A nanobody against a LytTR DNA-binding domain

The binder covers a stretch of helix and the neighboring loops on a LytTR family transcriptional regulator DNA-binding domain-containing protein from Limosilactobacillus. This surface mixes hydrophobic side chains with polar and charged ones. All structures and outcomes here are computed predictions, not measurements.

Target sequence: MNVNFSNILYISTTKFPHKLKIVTSNGQGEFSGDIKTIEQNYPLFFKASQSSLINLQNVETINTKKRLIKFSNNDYLKYSRSRSKELNNLYKSSQ

Starting nanobody sequence: DVQLQASGGGSVQAGGSLRLSCVASQNIDRFKALGWYRQVPGSQRERVALILQGVITYAGSVEGRFTISRDNAKNSIYLQMNNLKPEDSAVYYCRAVGVDDYWGQGTQVTVSS

This is the structural model for those sequences.
């Protein structure tokens, strides 16, 4: 899959093993892979949970009370409690 | 745990250049955000330049004049400041952000007209 990183909002798991969902500003698709491999090969992504990688550049807001990330397409992802401190520090540094 | 040592500040006339350096006590690869901020007395610290997961952004007031860079082998972050203006006068702080948030001690930049 050949996509521009700046357009990527997030990559997440699907209900099918080894099939990932990629969501961009222009649409979405699916491809074969797993979160661990994508994280290892593409360090530009931030791992928000065991099931998701995000592009911090395209985060619109973060609700720290509900641990929800909102993207420009109005999608939401929940981030894990263990990722909260780093995510919040990085988000604040970008504001 | 991590120490950031900022240097390279000084006095310069308007139109001049300075290069700020910031040396970290640990590998800067561990930080997903690296940046330069500045503060004048009585004001809040403002972001000047940021590398966030490899993507560089600048404050509008410095875009085209300042360049942030990094050298991982030297554990260093730089700010090249060209065409300096009196309003650029401030204490400049480097910052490294990851699980923890670290600041340098600051280096004074003074630009005279």
């Amino acid at each position: 899959m050949n996509v521009n990183f700046s357009n990527i909002l997030y990559i997440s798991t699907t209900k099918f093993p080894h099939k990932l969902k990629i969501v961009t500003s222009n649409g979405q698709g699916e491809f074969s892979g797993d979160i661990k491999t994508i994280e290892q090969n593409y360090p530009l992504f931030f791992k928000a949970s065991q099931s998701s990688l995000i592009n911090l550049q395209n985060v619109e807001t973060i609700n720290t009370k509900k641990r929800l990330i909102k993207f420009s397409n109005n999608d939401y992802l929940k981030y894990s409690r263990s990722r909260s401190k780093e995510l919040n520090n990085l988000y604040k540094s970008s504001q | 745990d991590v120490q950031l040592q900022a240097s390279g500040g000084g006095s310069v006339q308007a139109g001049g250049s300075l290069r700020l350096s910031c040396v970290a006590s640990q590998n800067i690869d561990r930080f997903k955000a690296l940046g330069w901020y500045r503060q004048v007395p009585g004001s809040q610290r403002e972001r000047v330049a940021l590398i966030l997961q490899g993507v560089i952004t600048y404050a509008g007031s410095v875009e085209g004049r300042f360049t942030i860079s990094r050298d991982n082998a030297k554990n260093s972050i730089y700010l090249q400041m060209n065409n300096l203006k009196p309003e650029d006068s401030a204490v400049y702080y480097c910052r490294a952000v990851g699980v923890d948030d670290y600041w340098g001690q600051g280096t004074q930049v003074t630009v005279s007209s």

Residues are numbered sequentially along each chain, not by an antibody scheme. Each round changes the running best, which begins as the starting nanobody.

1. Is V99Y likely to improve, impair or maintain binding? The binder's V99, in CDR3, rests against the target's E86, and its backbone hydrogen-bonds to N89. The change likely impairs binding greatly and is dropped. The variant has no reliable modelled position on the target, so there are no contacts to explain why.

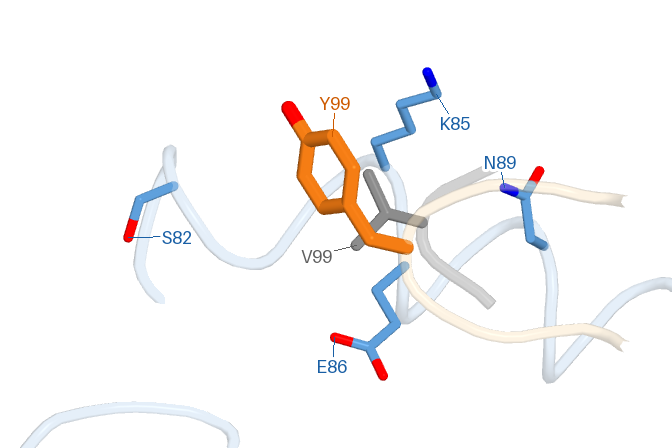
V99Y near the target's S82, K85, E86 and N89, with the old side chain gray, the new one orange and target residues blue. The close-ups each come from a single predicted structure, whose polar contacts are dashed; the discussion ignores those that don't recur across predictions.

2. Do K32Y and D101R improve recognition of the target? The binder's K32, in CDR1, lies against the target's F46 and L90 and forms a salt bridge with E86, though the like-charged R83 is close. D101, in CDR3, only grazes N89. No, predicted recognition is far worse, and both are dropped. The binder cannot be placed with confidence. Losing the lysine's charge may matter, but either change could be responsible.

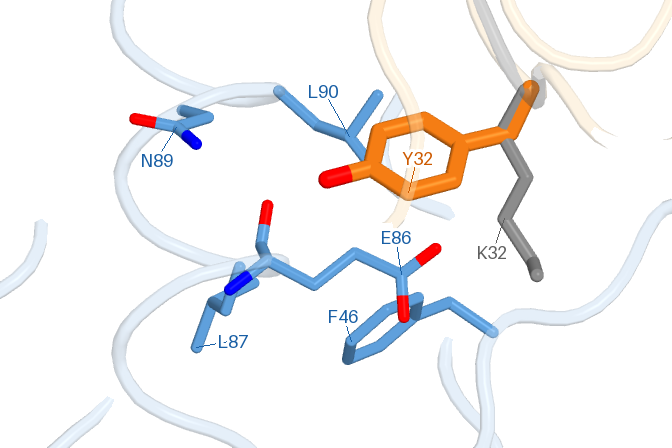
K32Y, overlaid on the earlier design's pose, near the target's F46, E86 and L90.

3. How does a variant with K32W and R95D bind compared with the running best? K32 touches the target's F46, L90 and E86, while the binder's R95, in CDR3, leans on S93. It is predicted to bind far more weakly and is set aside. No dependable pose emerges. A bulky ring and a charge reversal arrive together, and their effects cannot be separated.

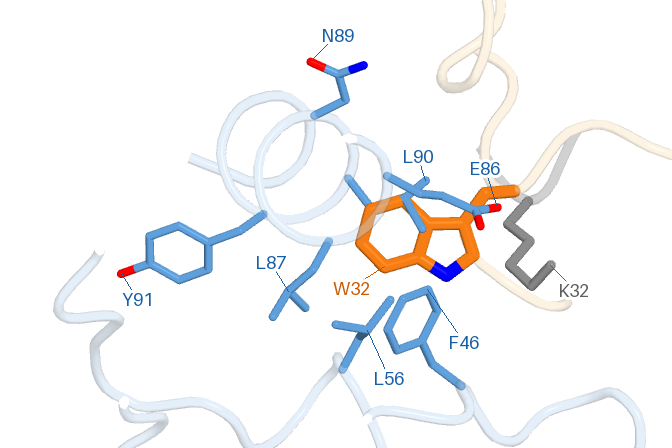
K32W, overlaid on the earlier design's pose, near the target's F46, L56, E86 and L90.

4. What consequence do Q53S and V55Q, both in CDR2, have for binding? The binder's Q53 hydrogen-bonds to the backbone of the target's L44 and F45 and presses on L44 and L56. V55 touches Q57. Predicted binding becomes stronger, and the pair enters the running best. S53 keeps the bond to L44 and adds a backbone bond to Q57, which Q55 also touches. The binder's K32 trades its E86 salt bridge for a hydrogen bond to the P43 backbone, and V99 reaches K85, while L50 leaves S94 and L52 leaves L90. The smaller serine may let CDR2 settle differently, though neither change is tested alone.

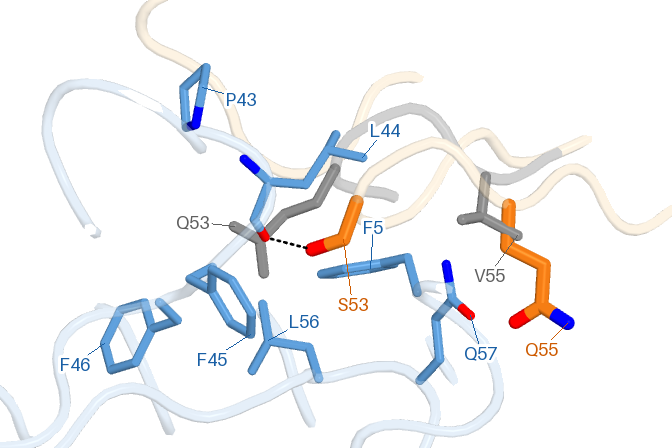
Q53S and V55Q with the target's L44, F45, L56 and Q57.

5. Are Q55K and V99Y likely to improve, impair or maintain binding? The binder's Q55 lies on the target's Q57, and V99 touches K85 and E86, with a backbone bond to N89. They likely improve it, and both are kept. K55 stays on Q57, while Y99 lies against K85 and retains the N89 bond. The binder's framework residue R47 gains a bond to the Q95 backbone, and L50 returns to S94. Since V99Y alone fares badly in round 1, its effect seems to depend on the residues in CDR2.

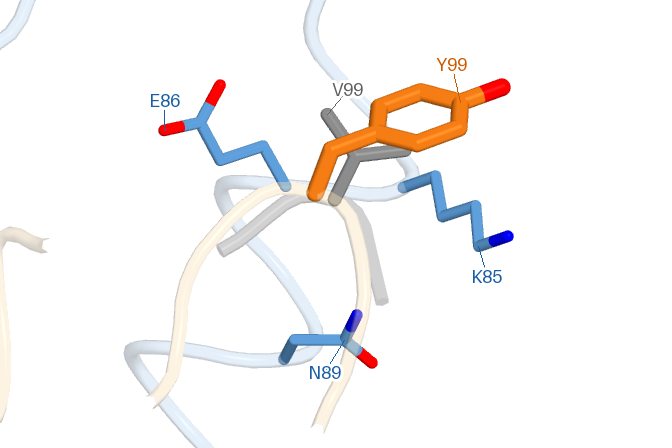
V99Y with the target's K85, E86 and N89.

6. Do S53D and G98V improve recognition? The binder's S53 hydrogen-bonds to the target's L44 and Q57, and the backbone of G98, in CDR3, bonds to N89. No, recognition is predicted to worsen sharply, and neither is kept. The model finds no convincing placement. Both changes enlarge small residues close to the target, so crowding is possible at either.

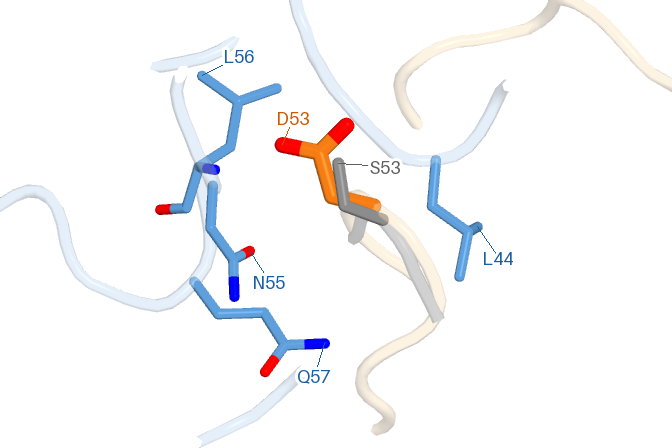
S53D, overlaid on the earlier design's pose, near the target's L44, N55, L56 and Q57.

7. How does a variant with K32M and G98Y compare with the running best? The binder's K32 now bonds to the target's P43 backbone and lies across L56 and L90, while G98 bonds to N89. Its expected binding is much weaker, so it is discarded. Its pose is uncertain. Methionine lacks lysine's hydrogen-bonding tip, and tyrosine is far bulkier than glycine, so either could contribute.

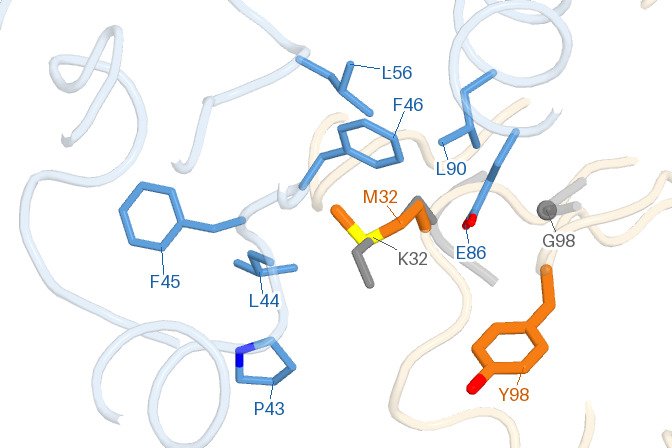
K32M and G98Y near the target's P43, L56, E86 and L90.

8. What do L50W and L52K do to binding? These CDR2 leucines rest on the target's S94 and L56, respectively. Predicted binding becomes far weaker, and both leucines stay. No trustworthy complex results. A charge may sit poorly against the hydrophobic L56, or the tryptophan may not fit.

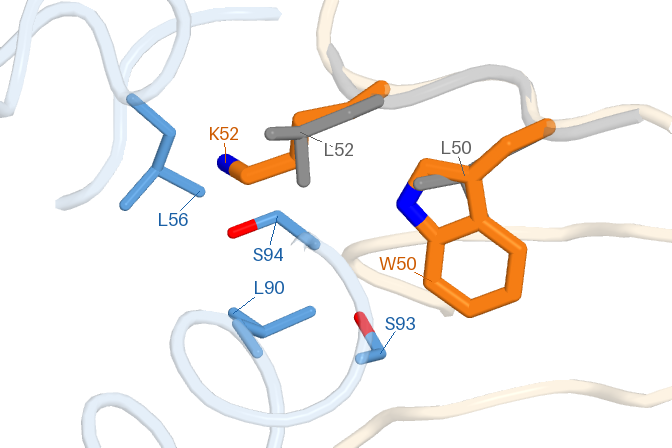
L52K and L50W, overlaid on the earlier design's pose, near the target's L56, L90, S93 and S94.

9. Would Y99I and D100S improve, impair or maintain binding? In CDR3, Y99 lies on the target's K85 and bonds to N89 through its backbone, and D100 forms a salt bridge with K85. They likely maintain it, and the running best stands. I99 touches K85 and E86 and keeps the backbone bond, while S100 only brushes K85 and N89. The binder's K32 also meets F46. The salt bridge appears dispensable, unless the added packing offsets its loss.

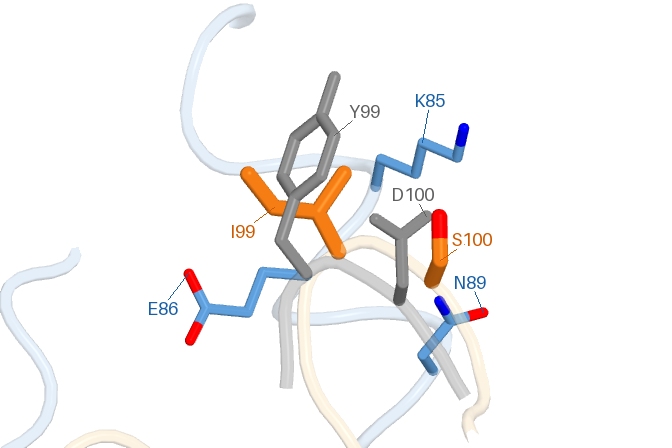
Y99I and D100S with the target's K85, E86 and N89.

10. Do A33Y and D100E improve recognition? The binder's A33, in CDR1, scarcely reaches the target's L90 and S93, and D100 pairs with K85. No, predicted recognition is about the same, and neither is adopted. Y33 covers L90, S93 and S94 and bonds to the S93 backbone, E100 keeps the salt bridge, and the binder's R95 bonds to S93. However, K32 leaves L90, R47 loses its Q95 bond and L50 leaves S94, so gains and losses may cancel.

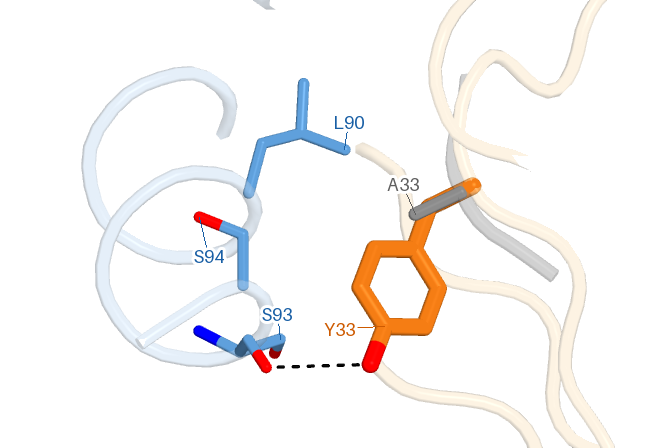
A33Y with the target's L90, S93 and S94.

11. How does a variant with L50M and V97E bind relative to the running best? The binder's L50 touches the target's S94, and V97, in CDR3, sits against N89, L90 and S93. It is modelled as binding far more weakly and is dropped. The binder's position is unresolved. Burying a carboxylate against L90 is a plausible cost, though L50M may share the blame.

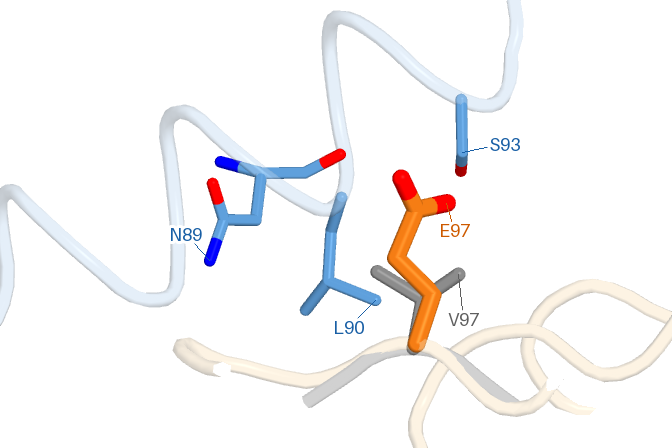
V97E, overlaid on the earlier design's pose, near the target's N89, L90 and S93.

12. What consequence does A33L have for binding? The binder's A33 makes only faint contact with the target's L90 and S93. Computed binding becomes stronger, and L33 joins the running best. Leucine packs against S93 and S94, and the binder's R95 gains a hydrogen bond to S93, although R47 loses its bond to the S93 backbone and L50 leaves S94. Leucine probably fills space that alanine leaves empty while, unlike tyrosine in round 10, letting K32 stay on L90.

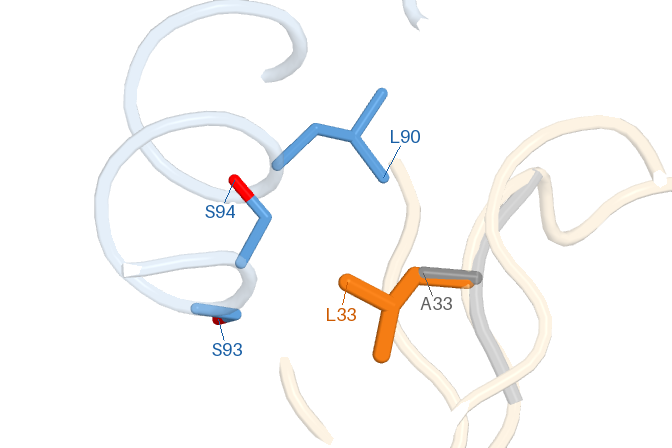
A33L with the target's L90, S93 and S94.

13. Are L33M and S53R likely to improve, impair or maintain binding? The binder's L33 rests on the target's S93 and S94, and S53 bonds to L44 and Q57. They likely impair it severely and are left behind. No credible pose is found. Arginine may be too long for the serine's niche, but the methionine's part is unknown.

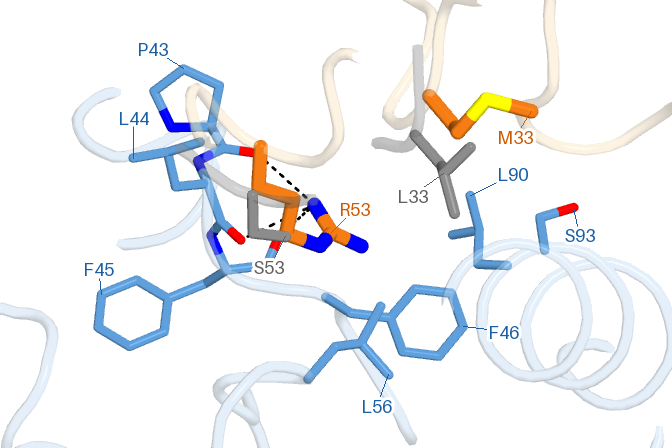
S53R and L33M near the target's P43, L44, L56, L90 and S93.

14. Does S53D on its own improve recognition? The binder's S53 bonds to the target's L44 backbone and, through its own backbone, to Q57. No, predicted recognition is much worse, and serine stays. D53 keeps the Q57 bond but merely touches L44. The binder's K32 gains bonds to the L44 and F45 backbone and L50 meets S94, while V97 leaves S93. Aspartate cannot donate a hydrogen bond as serine's hydroxyl can, and its charge probably suits nearby backbone oxygens poorly.

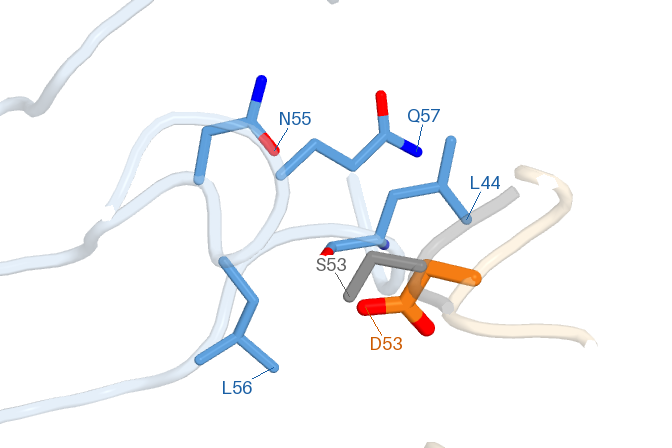
S53D with the target's L44, N55, L56 and Q57.

15. How does a variant with K32R and Y99F compare with the running best? The binder's K32 bonds to the target's P43 backbone and touches L56 and L90. Y99 meets K85 and N89. It is predicted to bind more weakly and is not kept. F99 preserves the tyrosine's contacts, and R32 adds backbone bonds to L44 and F45 and packing on F46. Yet the binder's S53 loses its L44 bond. Arginine may compete with serine for this loop, though the missing tyrosine hydroxyl could also matter.

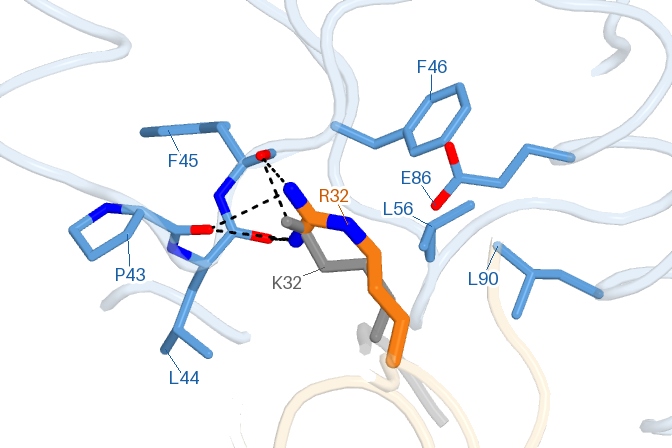
K32R with the target's P43, L44, F45, F46, L56 and L90.

16. What does S53T do to binding? The binder's S53 links the target's L44 and Q57 through hydrogen bonds. Expected binding becomes weaker, so serine remains. T53 bonds to Q57 through both backbone and side chain but loses L44. New contacts from the binder's L50 to S94, L52 to Q57 and R95 to S93 do not compensate. The extra methyl group may turn the hydroxyl away from L44.

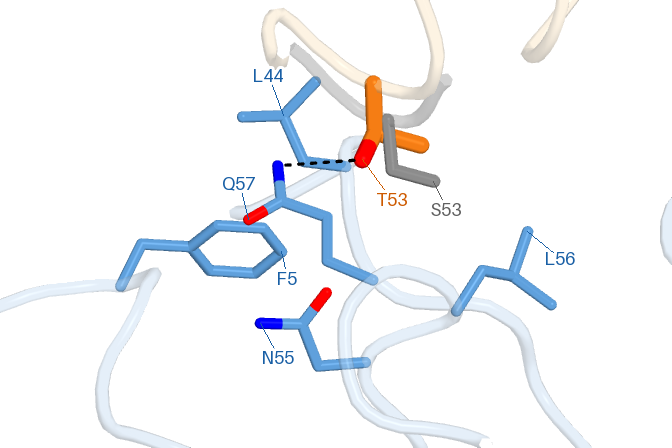
S53T with the target's F5, L44, L56 and Q57.

17. Would G98V alone improve, impair or maintain binding? In the running best, G98 only skims the target's E86 and N89. It likely impairs binding greatly, and glycine is retained. V98 hardly touches E86, while the binder's V97 loses N89 and S93, and Y99 loses its backbone bond to N89. Glycine probably permits a CDR3 shape that seats its neighbors on the helix.

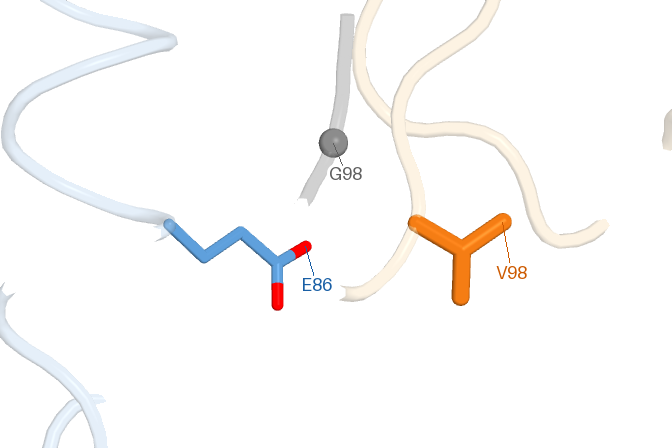
G98V beside the target's E86.

18. Do L33A and V97I improve recognition? The binder's L33 lies on the target's S93 and S94, and V97 on N89, L90 and S93. No, predicted recognition worsens, and both are dropped. I97 touches the same residues as valine, but A33 barely reaches the helix. The binder's R95 loses its S93 bond, while R47 regains one to the S93 backbone. Undoing round 12 could account for the decline, leaving isoleucine's own effect unclear.

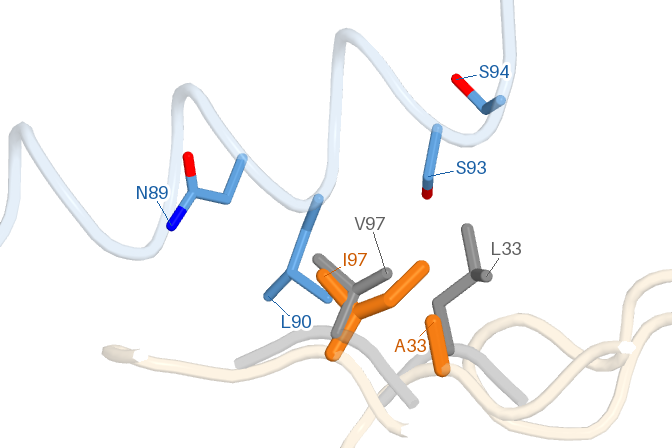
V97I and L33A with the target's N89, L90, S93 and S94.

The best design overall comes from round 12 and carries A33L, Q53S, V55K and V99Y. It has a confidently modelled interface and is predicted to bind far better than the start.

Final nanobody sequence: DVQLQASGGGSVQAGGSLRLSCVASQNIDRFKLLGWYRQVPGSQRERVALILSGKITYAGSVEGRFTISRDNAKNSIYLQMNNLKPEDSAVYYCRAVGYDDYWGQGTQVTVSS

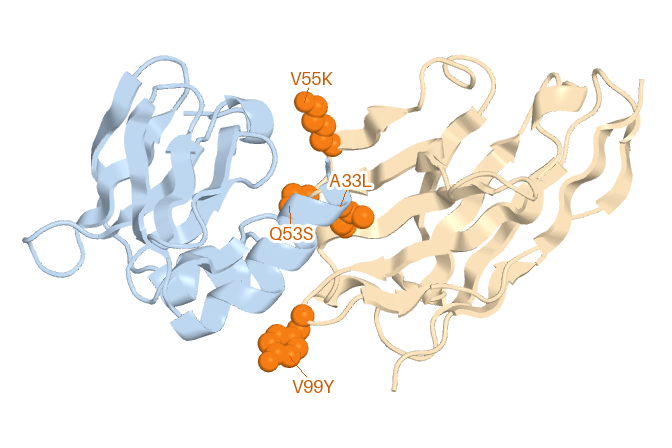
The final complex, with the target pale blue, the binder pale orange and side chains that differ from the start as orange spheres.

On the target's loops, the predictions favor a small hydrogen-bond donor at binder position 53, with serine reaching the L44 backbone. K32 bonds to the P43 backbone and spans L56 and L90, L52 offers a hydrophobic contact to L56, and K55 lies on Q57. Every variant replacing K32 fares worse, though each also carries another change.

Along the target's helix, the predictions favor a medium hydrophobic side chain at binder position 33 against S93 and S94, a compact nonpolar one at 97 against L90, and glycine at 98. The binder's R95 bonds to S93, and R47 to Q95 just beyond the helix. Positions 99 and 100 appear more tolerant once CDR2 has changed, with the backbone bond to N89 persisting and the K85 salt bridge seemingly optional.

The clearest things to avoid are aspartate or threonine at 53 and valine at 98. Paired changes also suggest caution with charges at 52 or 97. Extra contacts elsewhere do not rescue predicted binding in the variants that lose the bond to the target's L44.